Engineer: The target is a DUF1904 domain-containing protein from Shewanella, and the chain shown may be one domain of it: MPHIRVSGIPEAAVATLSIDLLKALADICQAKPESFILDWINSNSYRDGDQIKDIAQVEVLWFPKDPETHHRAQTVIREALLKVYPGLKHVIVMFRELEPSTYYKDGQHY
The starting binder is a minibinder of 67 residues: GEEEEDEEYLEEKYEEEREKFLRVMRRKIPDPEALEAAFEEFFREFREMYLRARRERRRRRRAGASQ

Co-folded model of the target and the binder:
Amino acid sequence: MPHIRVSGIPEAAVATLSIDLLKALADICQAKPESFILDWINSNSYRDGDQIKDIAQVEVLWFPKDPETHHRAQTVIREALLKVYPGLKHVIVMFRELEPSTYYKDGQHY
Amino acid sequence: GEEEEDEEYLEEKYEEEREKFLRVMRRKIPDPEALEAAFEEFFREFREMYLRARRERRRRRRAGASQ
């Protein structure tokens, strides 16, 4: 079950992303949109005493994928973010690989 | 021109984003008046960001063309 965590943009922007973004990612993964969880992360980012307001950060936690799938996913994510929040200077997408034997859902691992 | 094209885009975007916003936010903001106000603020911010980004693109194109 992929987990997508977004910070650096307002909650409403992330909530509206959930309508179309998860369908596009599910198509890339040949999965169902219901397998995805999208979280808004309430955070403040700082650099040299100033608050950063124009960088979105996306963390995607999922089972192993090949590099082509990473590239397609980050493209879809980046384009979707810019469509709902065009003031972004940077969109950062990070992929974290989940180990099936340490991922539990309802008491069972994959 | 470009200003009319931007306004046309924003009018279409307004309707599209309003439908999405109301759908996802109505349970969090159950009062209809507050929900509409929240969308208007959300779209006001979007509009400002979009137009600022468009102005910066035009400014860079003029600067690049003069070099």
Where does the binder sit, and how far can the evidence be trusted?

Analyst: Two binder helices cover the site. Helix 1 runs along the target's helical residues E11 to D20, with K13 near K83. Helix 2 lays F42 on A12 and A13, F46 on V84 and P86, and M49 on the loop Y85, P86 and G87. So the surface is mostly small and apolar, with charges at E11, D20 and K83. Everything here is computed, not measured: the structures are predicted, and each verdict on binding is drawn from how the predicted interface scores.

Engineer: The first candidate is M25F+F42I, one replacement in each helix. What do the old residues do, and what happens?

Analyst: M25 packs against the target's A12, and F42 covers A12 and A13. The pair brings a large predicted loss, so the working design stays as it is. The model no longer settles on a dependable pose, which leaves no new contacts to read. One possibility is that the side chains' changed sizes suit the small alanines poorly, but the pair doesn't show which replacement matters.

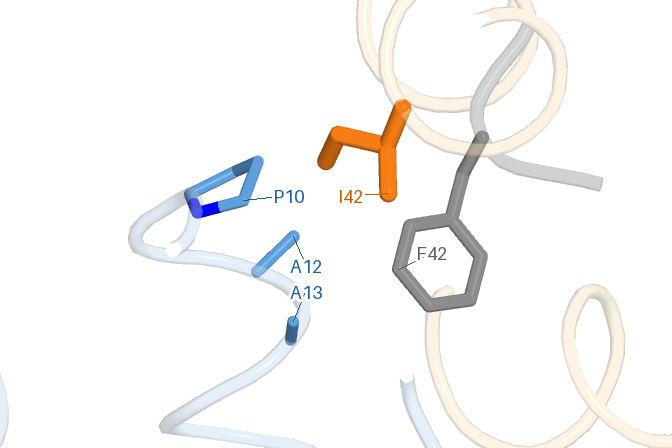
Close-up of F42I, with the old side chain gray, the new one orange and the target's P10, A12 and A13 blue. Dashes in these pictures mark polar contacts in a single prediction; the description keeps to bonds found in a majority of the models.

Engineer: Next is Y50W in helix 2, one aromatic for a larger one. Does Y50 do much?

Analyst: It only grazes the target's P86. Even so, computed binding goes down, and the working design is kept. The tryptophan version has no trustworthy pose. Its extra bulk may be hard to fit beside the loop.

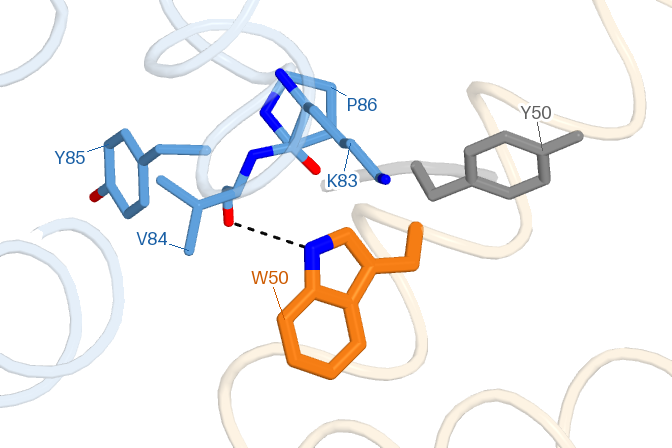
Close-up of Y50W, with the target's K83, V84, Y85 and P86.

Engineer: What about M49W+A53M, also in helix 2?

Analyst: M49 is the main contact with the loop, touching Y85, P86 and G87, while A53 makes slight contact with P86. Computed binding drops sharply, and neither replacement is carried forward. The pose is lost here too. Both new side chains are larger than the old ones, so crowding at the loop is a fair guess, though the blame can't be divided.

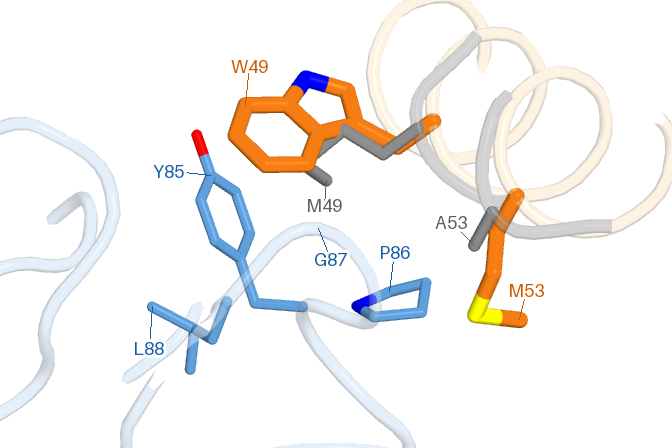
Close-up of M49W and A53M, with the target's Y85, P86, G87 and L88.

Engineer: K20R+F46I keeps a positive charge in helix 1 and trims an aromatic in helix 2. How does that candidate fare?

Analyst: K20 packs on T16 and I19 and forms a salt bridge with the target's D20; F46 rests on V84 and P86. The prediction barely moves, so the working design stands. R20 now touches only T16, without the salt bridge, and I46 moves to Y85. Around them, F42 gains P10 but loses A13, V24 loses T16, and M49 adds D54 and L88. The gained and lost contacts may roughly cancel.

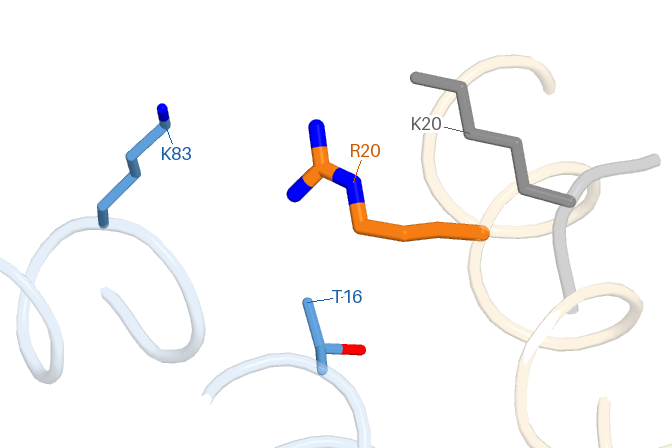
Close-up of K20R, with the old binder laid onto the new pose and the target's T16 and K83 drawn.

Engineer: Then K13M, alone, near the start of helix 1. What is the lysine's job?

Analyst: It hydrogen-bonds to the backbone of the target's K83. Replacing it gives a predicted gain, and K13M joins the working design. M13 packs on K83, and the binder's E16 now forms a salt bridge with that same lysine, although E16 also lies near D20, a like charge. A likely reason is that one positive charge no longer sits beside another.

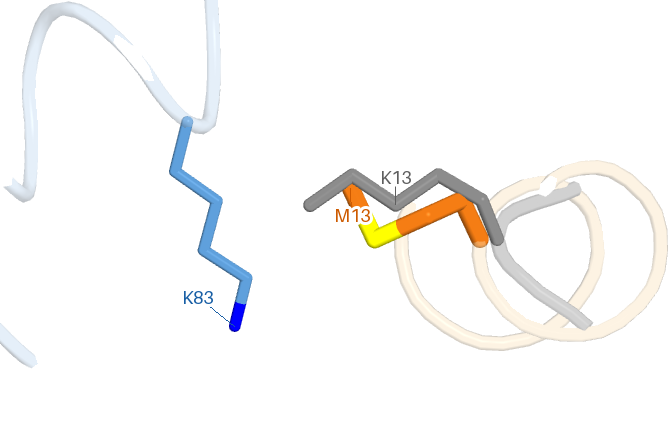
Close-up of K13M, with the target's K83.

Engineer: R23L+M49W pairs a new helix 1 replacement with a tryptophan already seen at 49. What is at stake?

Analyst: R23 packs on I19, and M49 still holds Y85, P86 and G87. The result is a large predicted loss, and the working design is unchanged. No reliable pose emerges. Tryptophan's bulk is again a plausible problem, but R23L could contribute as well.

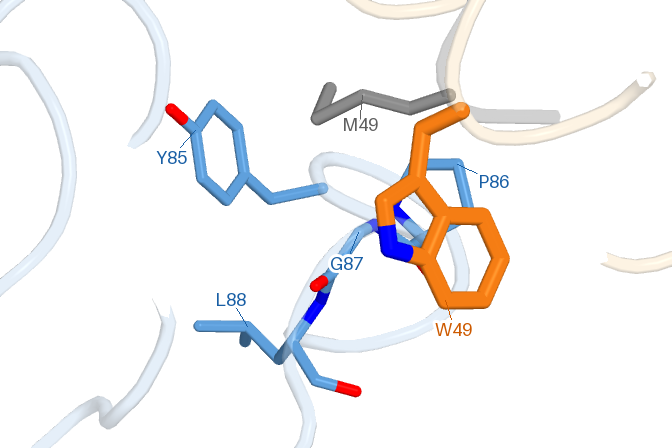
M49W laid onto the earlier design's pose, with the target's Y85, P86, G87 and L88.

Engineer: And K20Y+R23I, two neighbors on helix 1 that both lose their charge?

Analyst: K20 packs on T16 and I19 and pairs with D20, while R23 lies on I19. Computed binding falls a long way, so both originals stay. The model offers no firm pose. Tyrosine can't replace lysine's salt bridge with D20, which may be part of the cost; the share due to R23I is unknown.

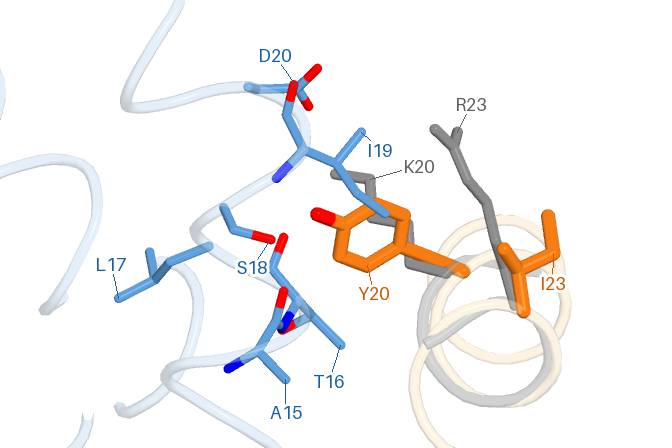
K20Y and R23I laid onto the earlier design's pose, with the target's A15 through D20.

Engineer: Y50G returns to position 50, this time removing the side chain. Since Y50 only grazes P86, does it matter?

Analyst: It does in the prediction: the loss is large, and Y50 stays. The glycine version has no dependable pose. Glycine offers no side chain to set against the loop and also makes a helix more flexible, so either effect could contribute.

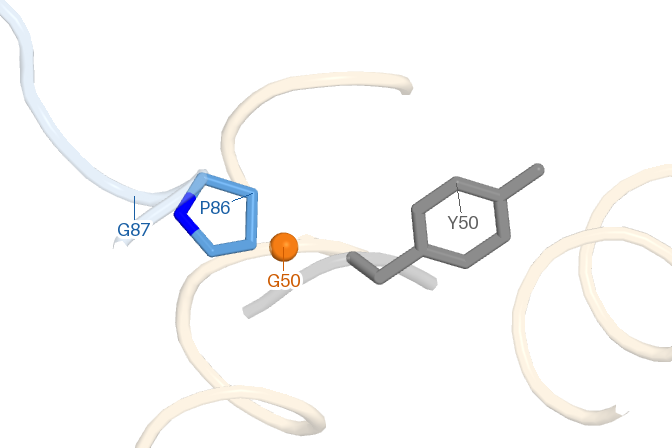
Close-up of Y50G, with the target's P86 and G87.

Engineer: What of E16L+K28R, both in helix 1?

Analyst: E16 has its salt bridge with K83 and an unfavorable neighbor in D20. K28 packs on the target's E11 and pairs with its charge. Together the replacements cost a great deal of computed binding, and the working design is retained. With no settled pose, there are no contacts to compare. Leucine can't pair with K83, whereas arginine keeps its positive charge, so E16L is the easier suspect, but only a suspect.

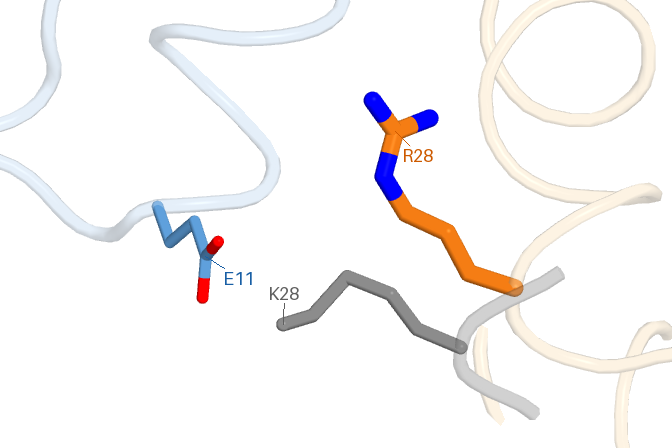
Close-up of K28R, with the target's E11.

Engineer: A53R+R54Q sits late in helix 2. Do those residues have much to lose?

Analyst: Very little: A53 brushes P86, and R54 has no lasting contact. The candidate shows a predicted gain, and both replacements are carried forward. R53 packs on L82 and P86, while Q54 still touches nothing steadily. Arginine's longer side chain probably reaches more of the target, though R54Q isn't tested separately.

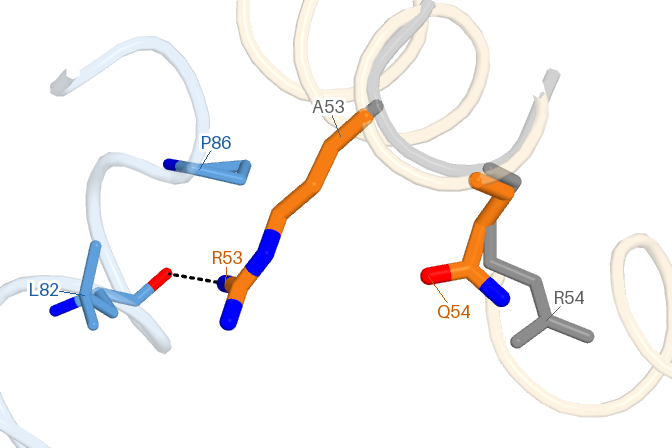
Close-up of A53R and R54Q, with the target's L82 and P86.

Engineer: Next, K28L+F42W, one replacement in each helix. What do they put at risk?

Analyst: K28's salt bridge with E11, and F42's packing on A12 and A13. Computed binding goes down steeply, and neither replacement is kept. The pose becomes unreliable. Leucine can't pair with E11, and tryptophan is bulkier over the alanines; either could explain the loss.

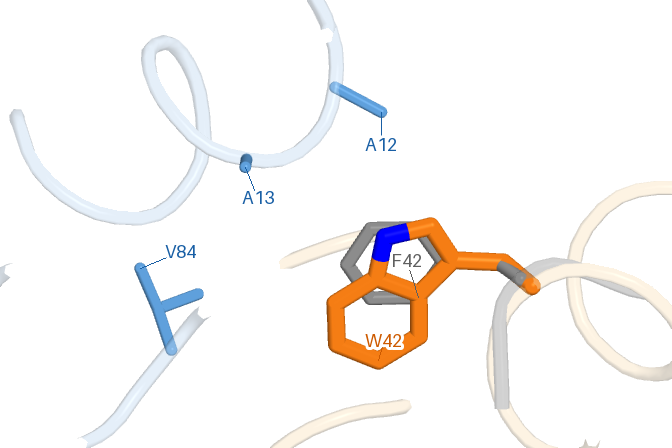
F42W laid onto the earlier design's pose, with the target's A12, A13 and V84.

Engineer: E19P+F42Y puts a proline within helix 1 and a hydroxyl on the aromatic at 42. How does that turn out?

Analyst: E19 has no steady contact with the target, and F42 is still on A12 and A13. The pair yields a predicted gain, so both enter the working design. Y42 keeps the same two alanines, and P19 touches nothing steadily. The listed contacts don't explain the improvement, nor does the pair show which replacement supplies it.

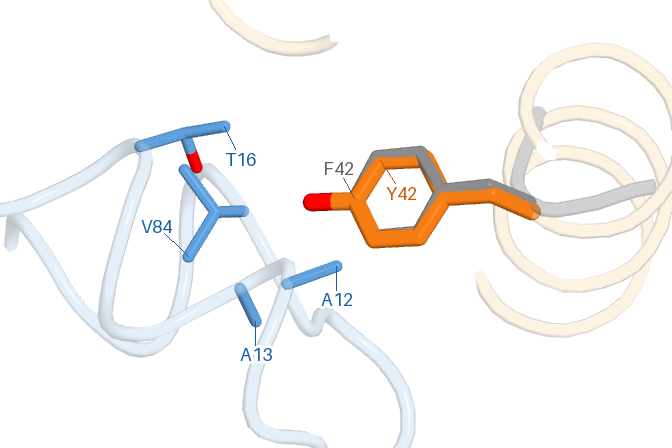
Close-up of F42Y, with the target's A12, A13, T16 and V84.

Engineer: M49Q stands alone, a polar side chain of similar length. Can it hold the loop?

Analyst: M49 packs on Y85, P86 and G87. With glutamine there, the predicted loss is large, and M49 remains. Q49 hydrogen-bonds to Y85 and packs on Y85 and G87, but the P86 contact is gone. A polar amide is probably less at home than methionine on this largely apolar patch.

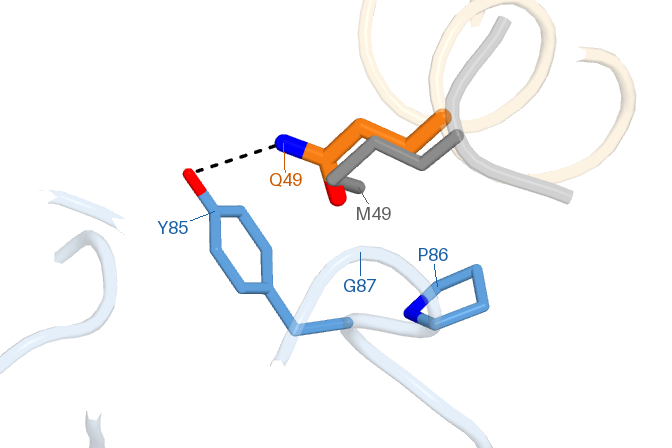
Close-up of M49Q, with the target's Y85, P86 and G87.

Engineer: V24A, also alone, shortens a side chain in the middle of helix 1. What does valine cover?

Analyst: It packs on A15, T16 and I19. Cutting it back to alanine sends computed binding far down, and V24 is kept. No confident placement survives. Less apolar surface facing those residues is the simplest explanation.

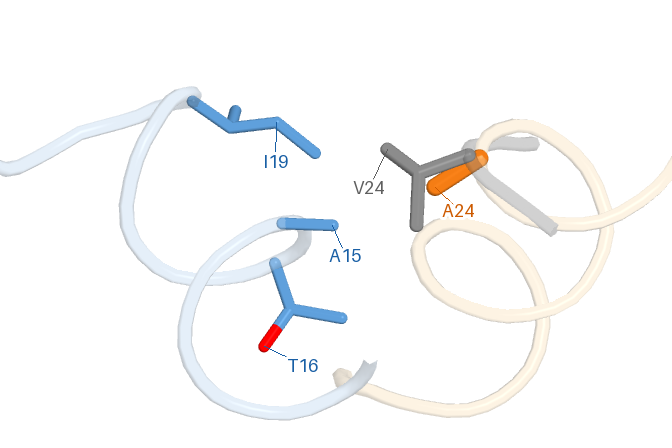
V24A laid onto the earlier design's pose, with the target's A15, T16 and I19.

Engineer: Now V24A comes back with a partner, E17L. Does the partner change anything?

Analyst: E17 makes only slight contact with T16 and V84, and V24 has the contacts just described. This time there is a predicted gain, and both replacements are carried forward. L17 lightly touches T16, K83 and V84, while A24 keeps A15 and I19. Y42 gains a hydrogen bond to the backbone of V84 but loses A12, Y50 now packs on P86, and K20 gives up T16. Leucine's apolar side chain may compensate for the smaller alanine. E17L is never tried alone, so the benefit belongs to the pair.

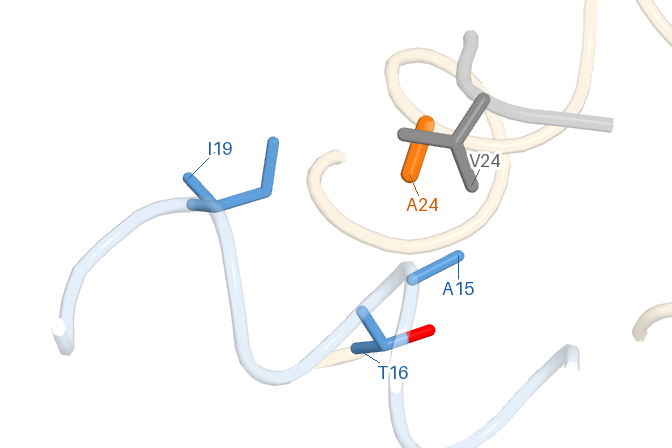
Close-up of V24A, with the target's A15, T16 and I19.

Engineer: E48R+M49Q brings glutamine back beside a reversed charge. What does E48 do?

Analyst: Nothing steady at the interface; M49 is still packed on Y85, P86 and G87. Computed binding goes down, and the working design holds. R48 makes no lasting contact. Q49 packs on all three loop residues and hydrogen-bonds to Y85 and to the backbone of G87. Those added bonds don't secure a gain, perhaps because the patch favors a less polar side chain.

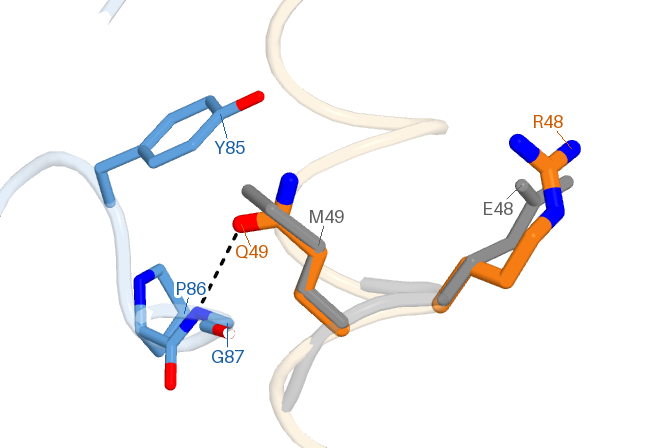
Close-up of M49Q and E48R, with the target's Y85, P86 and G87.

Engineer: And E16D+M49Q, with a shorter acid in helix 1?

Analyst: E16 pairs with K83 near D20, and M49 holds the loop. The candidate comes out about level, so nothing is carried forward. D16 has no steady contact, perhaps because it is shorter, while Q49 makes the same contacts as in the previous candidate. Those contacts don't explain why glutamine's cost fails to show here.

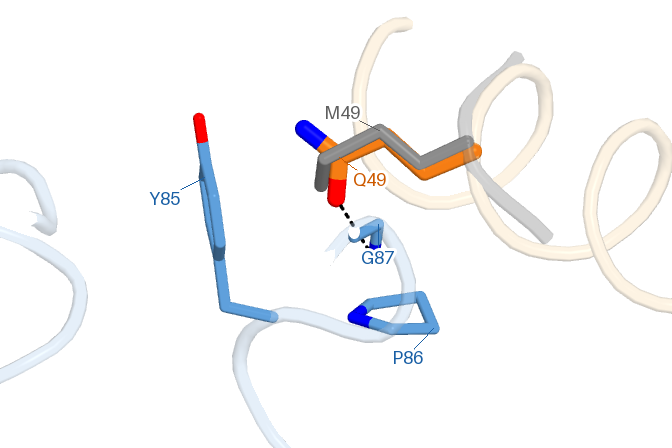
Close-up of M49Q, with the target's Y85, P86 and G87.

Engineer: So which design ends up best?

Analyst: The one carrying K13M, E17L, E19P, V24A, F42Y, A53R and R54Q, with a large predicted gain over the start: GEEEEDEEYLEEMYEELRPKFLRAMRRKIPDPEALEAAFEEYFREFREMYLRRQRERRRRRRAGASQ

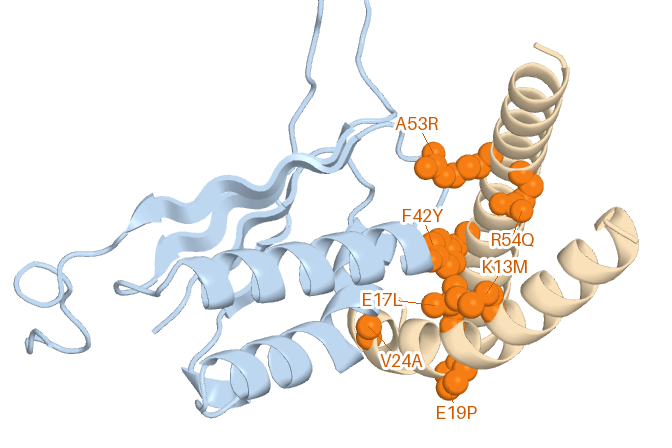
The whole final complex, with the target pale blue, the binder pale orange and the side chains that differ from the start as orange spheres.

Engineer: What does this target want from a binder?

Analyst: The predictions favor a snug, mostly apolar helix 2. Position 42 suits phenylalanine or tyrosine over the alanines; isoleucine and tryptophan appear only in losing pairs. At 49, methionine is the safest choice for the loop: tryptophan loses in both its pairs, and glutamine loses alone but comes out level beside E16D. Position 50 favors tyrosine, since both a larger and a missing side chain lose on their own. F46 covers V84 and P86, though isoleucine is tolerated beside K20R. Arginine at 53 looks useful, with R54Q as its untested partner.

On helix 1, methionine at 13 is the clearest gain, being a single replacement. Keep a positive charge at 20 near D20, and lysine at 28 facing E11. R23 is best left on I19, as both apolar replacements there fall in losing pairs. An acid at 16 can pair with K83, but aspartate's level result leaves its importance open. Alanine at 24 is favored only alongside leucine at 17. Above all, avoid unneeded bulk at the loop and avoid giving up charges that face E11 or D20. Whether any of these designs really binds remains unknown.